# An antibody Fv against a Flavobacterium lipocalin

Let's begin with a tyrosine on a loop, where all three heavy-chain binding loops, or CDRs, of our antibody meet. It belongs to our target, a lipocalin family protein from Flavobacterium. Every structure and outcome here is a computed prediction, untested by experiment.

The target: MKKITLYLSALILLSFTIQQFSETNLIGKWKIIKIKNNVGSEIGASAFYGQTFTYKNDHTIVHFNPENSLYKEQTGKWELVENIIYHYDDEQEKNQFGKIIKLNHTEFVVEQTKDKIVTTIFYKRIK

Our first working design: VH: EVQLQQSGAELVKPGSSVKISCKTSGDTFTRYLMNWVKQSHGKSLEWIGNIDPKKGGTRYNQKFKGKATLTVDKSSSTAYIQLNSLTSEDSAVYYCARTPTPFLFSLNEIMDYWGQGTTLTVSS VL: DIVMTQSPASLSASVGDTVTITCRASEFIDQLLTWYQQKQGGSPQLLVYAMNYRADAVPSRFSGSGSGTQFSLKINRLQPEDFGTYYCQHTLGDPWAFGGGTKLEIK

This is the structural model for those sequences.
Amino acid sequence: MKKITLYLSALILLSFTIQQFSETNLIGKWKIIKIKNNVGSEIGASAFYGQTFTYKNDHTIVHFNPENSLYKEQTGKWELVENIIYHYDDEQEKNQFGKIIKLNHTEFVVEQTKDKIVTTIFYKRIK
Amino acid sequence: EVQLQQSGAELVKPGSSVKISCKTSGDTFTRYLMNWVKQSHGKSLEWIGNIDPKKGGTRYNQKFKGKATLTVDKSSSTAYIQLNSLTSEDSAVYYCARTPTPFLFSLNEIMDYWGQGTTLTVSS
Amino acid sequence: DIVMTQSPASLSASVGDTVTITCRASEFIDQLLTWYQQKQGGSPQLLVYAMNYRADAVPSRFSGSGSGTQFSLKINRLQPEDFGTYYCQHTLGDPWAFGGGTKLEIK
Repeated sequence: MKKITLYLSALILLSFTIQQFSETNLIGKWKIIKIKNNVGSEIGASAFYGQTFTYKNDHTIVHFNPENSLYKEQTGKWELVENIIYHYDDEQEKNQFGKIIKLNHTEFVVEQTKDKIVTTIFYKRIK
Repeated sequence: EVQLQQSGAELVKPGSSVKISCKTSGDTFTRYLMNWVKQSHGKSLEWIGNIDPKKGGTRYNQKFKGKATLTVDKSSSTAYIQLNSLTSEDSAVYYCARTPTPFLFSLNEIMDYWGQGTTLTVSS
Repeated sequence: DIVMTQSPASLSASVGDTVTITCRASEFIDQLLTWYQQKQGGSPQLLVYAMNYRADAVPSRFSGSGSGTQFSLKINRLQPEDFGTYYCQHTLGDPWAFGGGTKLEIK
């Protein structure tokens, strides 16, 4: 009885040391401050004026774009697996959004790779 | 393979109307906005507008409001442009071209696949 | 409305040459600029988007550059298949607009 309890406690402690990125830090409202790639492009915050990206605790993601009359607000789902964010659209198609490079309370940085082009998206928390 | 197949050439009289079709195959019709683009005699391209086949919403270049009407038929994966009150100024090649429907965020509103074009001739 | 001005209107060059086509926007468009290629008798085809992202299967000899209101498309070591007309486009706000085109003729 006591020996079994001891082994159980050790296993629980070991499992708690594995997390690297917390969903708690991702939850909130974000704005893009820039997008860069490894071939010299940089798109500044003005291109994304008024746009917000909200990750909710129920795993809903909301994109608001006040300048888009057709797509002013869009809703999907999100999933965080290790350092990778997946988005699901309204037809439940799974898309790898990207790899988290940095995530803290105020900063969120994601990297996407396609055909040797590495794109980095820099977010800042609004709330 | 993705294909956008347009209806054939039209020869029409001034004052009439015409409806040009663009059928999508090889991909999901409702995941793409359908754009229409006018090209007069191999000159510069003019964006007419687009339609969201899923929600039915439209955007028009103000220059073409009243001239063009965009519609879709989801069951046949076909987009349409109707051009009204035709004059010789409407004689051009008309292209359909698709844009990925933005999902949450889109870096590009681009036209990745184009139809073969439909030549419209308005002749008195 | 944002007006896109392309130059030159036409250009002759030899196979193997390097050429540059320019596009100017009347207002700041950041780097939301797209390039299309239209070969004789064909439809426009996506070439480069968001200033310097190449579309699928586009050779690396095509490259975009620029910022703000001034943009260029560079074609290194011209091939016979590069003959055609090139159009720039912005997608910032309504309406979307194209440049007047640059016709590239290979000697």

Numbering runs sequentially along each chain. Antibody residues are labelled heavy or light; the rest are the target's.

## Heavy Ile52 and Met102, light Tyr30 and Gln53

We try isoleucine and methionine in place of heavy Asp52 and Pro102, with tyrosine and glutamine in place of light Asp30 and Tyr53. If these go ahead, the working design is predicted to remain far the better binder.

The original heavy pair touches Tyr71, while the light pair hydrogen-bonds to Gly44, Ser46 and Thr119. The variant cannot be placed reliably, so we cannot single out a culprit.

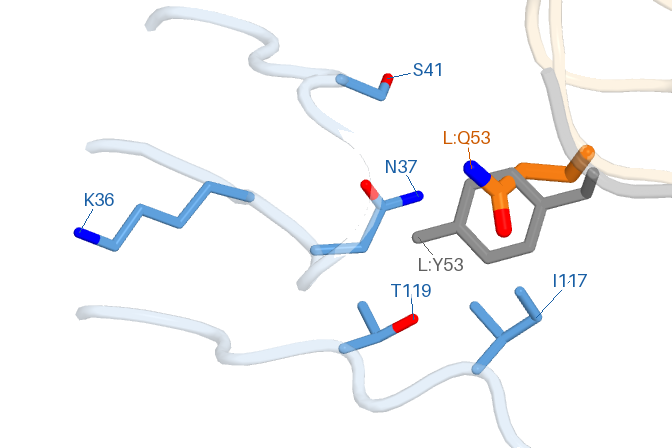
Glutamine (orange) in place of light Tyr53 (gray), with target Asn37, Ile117 and Thr119 (blue). Dashes in these pictures mark polar contacts in a single prediction; a bond that most other predictions lack is treated as absent in the text.

## Heavy Lys30, Asn52 and Asn107, light Lys54

Now put lysines in place of heavy Thr30 and light Arg54, and asparagines in place of heavy Asp52 and Leu107. The predicted advantage goes to the working design.

Heavy Asn52 keeps the hydrogen bond to Tyr71, but neither lysine finds a partner. Polar heavy Asn107 gives up leucine's hydrophobic contact with Ile43, a plausible cost.

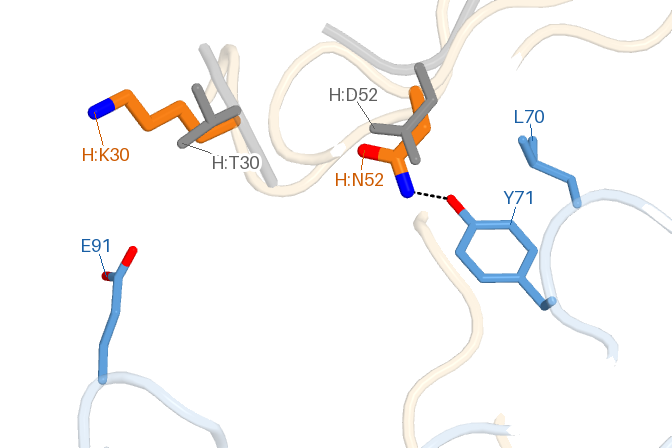
Heavy Asn52 and Lys30 substitutions, with target Leu70, Tyr71 and Glu91.

## Heavy Lys30, light Glu31, Val33 and Gly55

The change is lysine in place of heavy Thr30, with glutamate, valine and glycine in place of light Gln31, Leu33 and Ala55. The modelled hold is tighter.

Heavy Lys30 forms a salt bridge to Glu91, which threonine only grazes, while heavy Arg31 loses its own. Light Glu31 preserves hydrogen bonds to Ser41 and Glu42, and the other two make no lasting contact. We cannot divide the credit, and all four enter the working design.

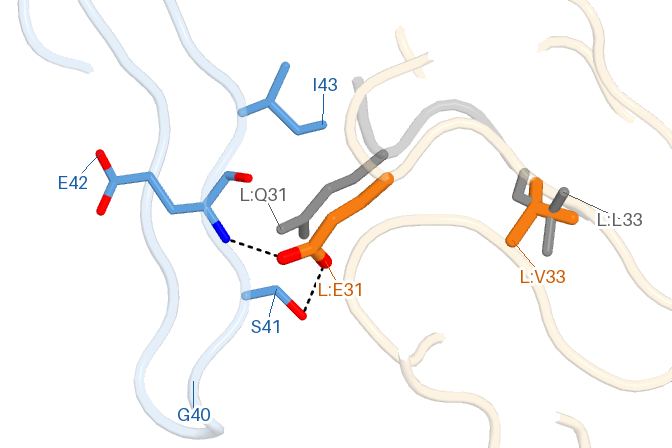
Light Glu31 and Val33 substitutions, with target Ser41, Glu42 and Ile43.

## Heavy Asp31, Asn55 and Ile105, light Leu52

Take aspartate, asparagine and isoleucine in place of heavy Arg31, Lys55 and Phe105, plus leucine in place of light Asn52. This binder is a far weaker predicted hit.

Arginine's salt bridges to Asp89 and Glu93 vanish, and that acidic patch probably repels aspartate. Heavy Lys54 loses its bridges too, and light Leu52 drops the Ser41 hydrogen bond. Heavy Ile105 still finds hydrophobic partners.

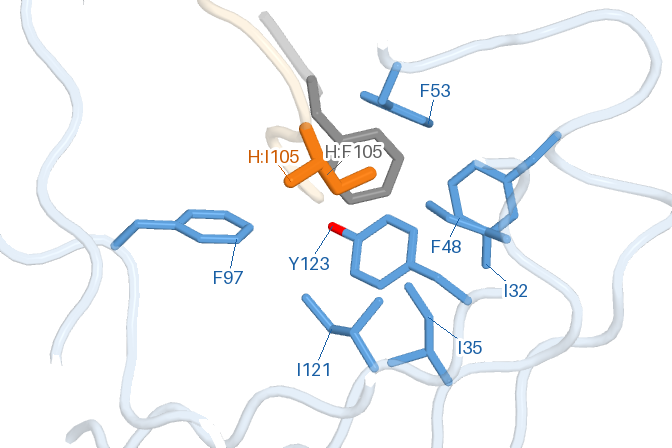
Isoleucine in place of heavy Phe105, with target Ile32, Phe48, Phe53 and Phe97.

## Heavy Gly102

The variant with glycine in place of heavy Pro102 is expected to bind worse.

This CDR-H3 proline rests against Tyr71, and its backbone hydrogen-bonds to Gln74. Glycine keeps neither contact. Presumably the ring supplies both a packing surface and stiffness for the loop.

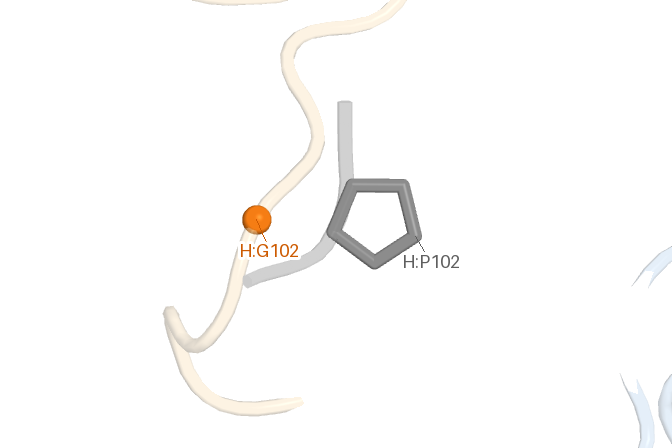
Glycine in place of heavy Pro102, with the old binder overlaid on the new pose.

## Heavy Lys33, Ala50 and Pro57, light Phe53

Consider lysine, alanine and proline in place of heavy Leu33, Asn50 and Gly57, with phenylalanine in place of light Tyr53. If we make these, the working design stays far ahead in predicted binding.

The pose moves. Heavy Lys33 bonds to Ser69 but leaves Tyr71. Light Phe53, lacking a hydroxyl, loses the Thr119 bond and lies against Ser41 and Ile43. Salt bridges to Glu91 and Glu93 give way to new ones with Asp90.

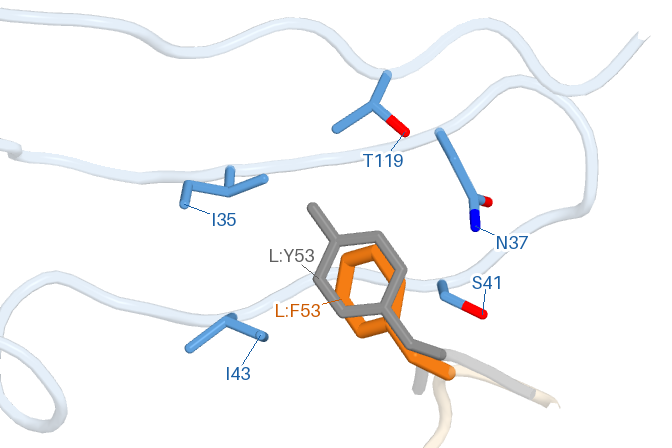
Phenylalanine in place of light Tyr53, old binder overlaid on the new pose, with target Ser41, Ile43 and Thr119.

## Light Leu51

Leucine in place of light Met51, versus the working design: a predicted tie.

In CDR-L2, leucine no longer packs against Lys36 and Asn37, but retains Ile35, Ser41, Ile43 and the backbone bond to Asn37. That seems sufficient. Ties are not carried forward, so methionine stays.

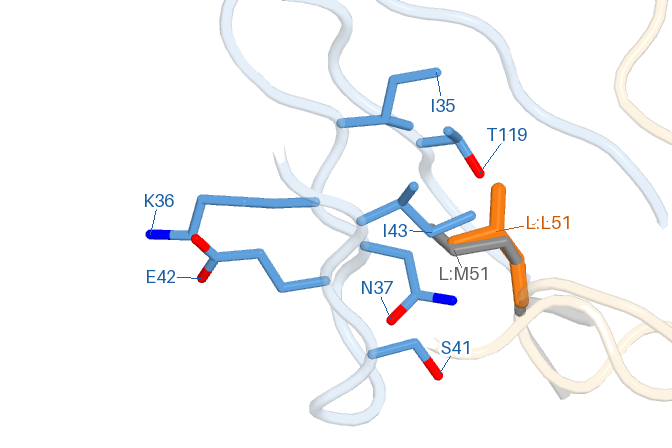
Leucine in place of light Met51, with target Ile35, Asn37 and Ile43.

## Light Gly52

With glycine in place of light Asn52, the computed hold is neither tighter nor looser.

Asparagine touches Val39 and hydrogen-bonds to Ser41, whereas glycine merely brushes the target. Those contacts appear dispensable, perhaps because water is an equally good hydrogen-bonding partner.

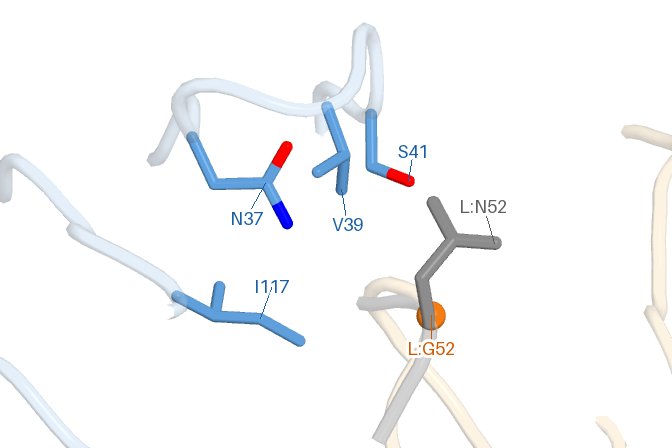
Glycine in place of light Asn52, with target Val39 and Ser41.

## Light His53

The binder with histidine in place of light Tyr53 is predicted to be a comparable hit.

The smaller ring stays against Ile117 but loses the Thr119 hydrogen bond, suggesting that this bond contributes little.

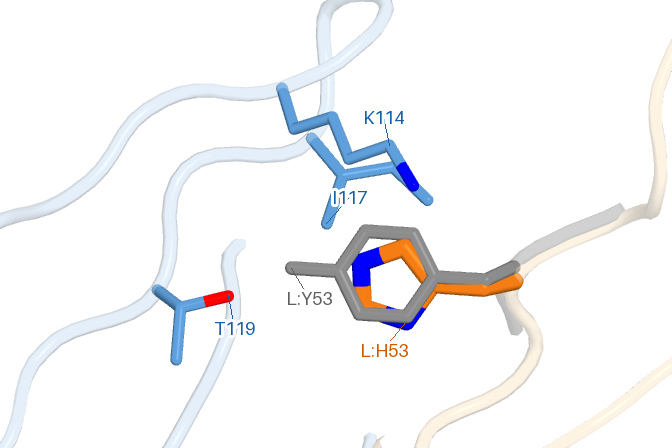
Histidine in place of light Tyr53, with target Ile117 and Thr119.

## Heavy Gln52 and Met105, light Ala32 and Arg53

Next come glutamine and methionine in place of heavy Asp52 and Phe105, with alanine and arginine in place of light Leu32 and Tyr53. This variant is expected to bind far worse.

The partners of Tyr71, Phe48 and Ile117 all change together. No trustworthy pose emerges, so contacts cannot tell us why it suffers.

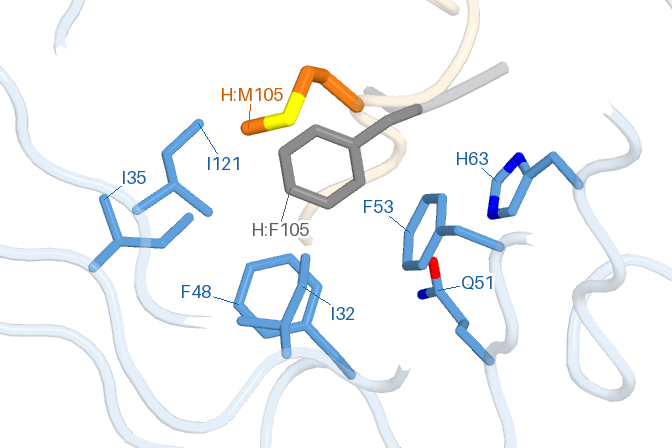
Methionine in place of heavy Phe105, with target Ile35, Phe48 and Phe53.

## Light Glu30

If we put glutamate in place of light Asp30, the working design is matched in predicted binding.

The longer CDR-L1 acid keeps the Ile43 contact and the bond to Gly44's backbone, and adds one to Ser46. Notice that an extra hydrogen bond need not bring a gain.

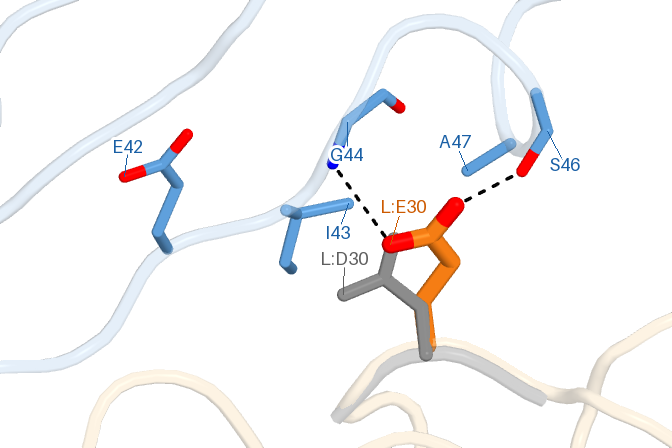
Glutamate in place of light Asp30, with target Ile43, Gly44 and Ser46.

## Heavy Gly30 and Arg33, light Pro30 and Ile52

Here we have glycine and arginine in place of heavy Lys30 and Leu33, with proline and isoleucine in place of light Asp30 and Asn52. The working design has the computed advantage.

The antibody repositions, and these sites surrender the Glu91 salt bridge, packing with Leu70 and Tyr71, and the Gly44 bond. Light Ile52 gains contacts including Ile35 and Ile43, apparently without compensating.

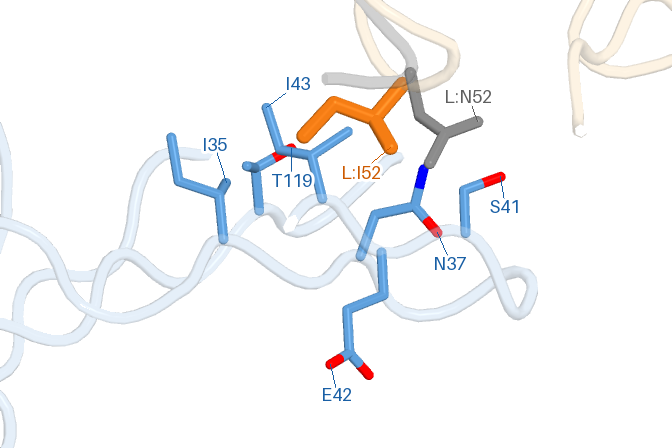
Isoleucine in place of light Asn52, old binder overlaid on the new pose, with target Ile35 and Ile43.

## Light Thr95

The change is threonine in place of light Pro95, and the predicted hold is tighter.

Neither residue steadily touches the target. But next door in CDR-L3, light Asp94 now hydrogen-bonds to Ser69's side chain and backbone. Removing proline may free the loop to get there. Threonine joins the working design.

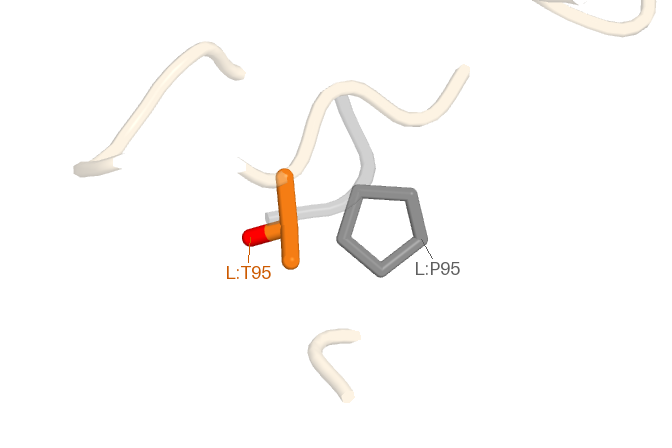
Threonine in place of light Pro95, with no target residue near enough to show.

## Heavy Tyr31, Gln52 and Leu103, light Pro32

Take tyrosine, glutamine and leucine in place of heavy Arg31, Asp52 and Phe103, plus proline in place of light Leu32. We get a far weaker predicted hit.

Neutral heavy Tyr31 bonds to Glu91 but cannot replace the salt bridges to Asp89 and Glu93. Heavy Gln52 loses the Tyr71 hydrogen bond, and heavy Leu103 lets go of His87, Tyr88 and Asn95. Any of these could contribute.

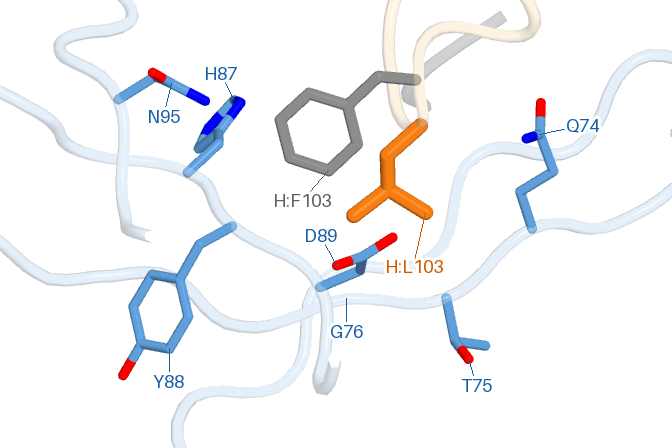
Leucine in place of heavy Phe103, with target His87, Tyr88 and Asp89.

## Heavy Lys59 and Val107, light Ile28 and Glu94

Now try lysine and valine in place of heavy Arg59 and Leu107, with isoleucine and glutamate in place of light Phe28 and Asp94. This variant is expected to bind worse.

Heavy Lys59 loses Leu70, and the shorter heavy Val107 no longer nestles against Ile43 and Phe48. Light Glu94 still bonds to Ser69 but misses its backbone. Shape may matter even when chemistry is conserved.

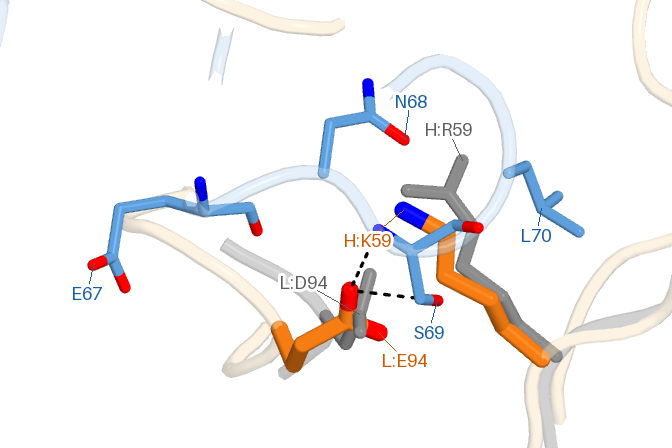
Light Glu94 and heavy Lys59 substitutions, with target Ser69 and Leu70.

## Heavy Trp105

If tryptophan goes in place of heavy Phe105, it is predicted to match the working design.

The larger ring keeps Ile35, Phe48 and Phe53, trading Ile32 for His63, Phe97 and Ile121. This hydrophobic pocket seems to accept extra bulk without rewarding it.

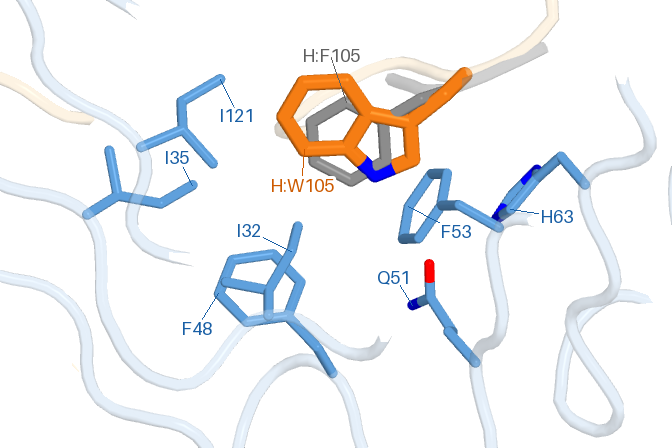
Tryptophan in place of heavy Phe105, with target Phe48, Phe53, His63 and Ile121.

## Light Gln31

Glutamine in place of light Glu31, versus the working design: a tie in modelled binding.

Restoring the starting residue loses the Ser41 contacts and keeps Ile43. The negative charge therefore looks unnecessary here, though glutamate stays.

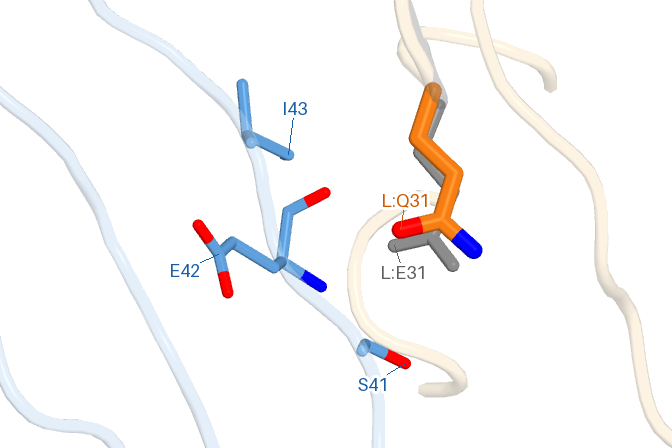
Glutamine in place of light Glu31, with target Ser41, Glu42 and Ile43.

## Heavy Lys30 with light Glu31, Val33, Gly55 and Thr95

These substitutions give our best design, predicted to bind far better than the start, with a confidently modelled interface.

Its sequence: VH: EVQLQQSGAELVKPGSSVKISCKTSGDTFKRYLMNWVKQSHGKSLEWIGNIDPKKGGTRYNQKFKGKATLTVDKSSSTAYIQLNSLTSEDSAVYYCARTPTPFLFSLNEIMDYWGQGTTLTVSS VL: DIVMTQSPASLSASVGDTVTITCRASEFIDELVTWYQQKQGGSPQLLVYAMNYRGDAVPSRFSGSGSGTQFSLKINRLQPEDFGTYYCQHTLGDTWAFGGGTKLEIK

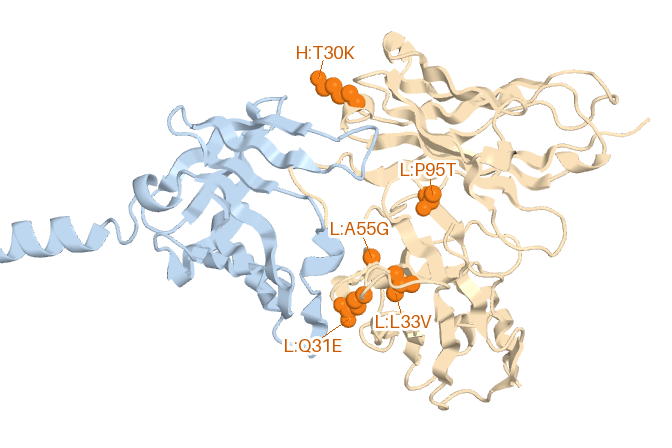
The final complex, with the target pale blue, the binder pale orange and substituted side chains as orange spheres.

So what does this target want? The predictions favor a hydrophobic CDR-H3: proline at heavy 102 against Tyr71, and phenylalanine or tryptophan at heavy 105 beside Phe48 and Phe53. On the light chain, they favor Thr95 over proline, with light Asp94 reaching Ser69. Light 30, 31, 51, 52 and 53 each tolerate the single substitution tried.

Less certainly, because the evidence comes from grouped substitutions, they favor keeping heavy Phe103 and Leu107 for packing, and heavy Leu33, Asp52 and Arg59 around Leu70 and Tyr71. They also favor positive side chains at heavy 30 and 31, facing the acids from Asp89 to Glu93. Heavy Lys54 and Leu104 make substantial contacts but are never varied.

Avoid glycine at heavy 102, and be wary of combinations that strip positive charge from beside the acidic patch or thin the packing of CDR-H3.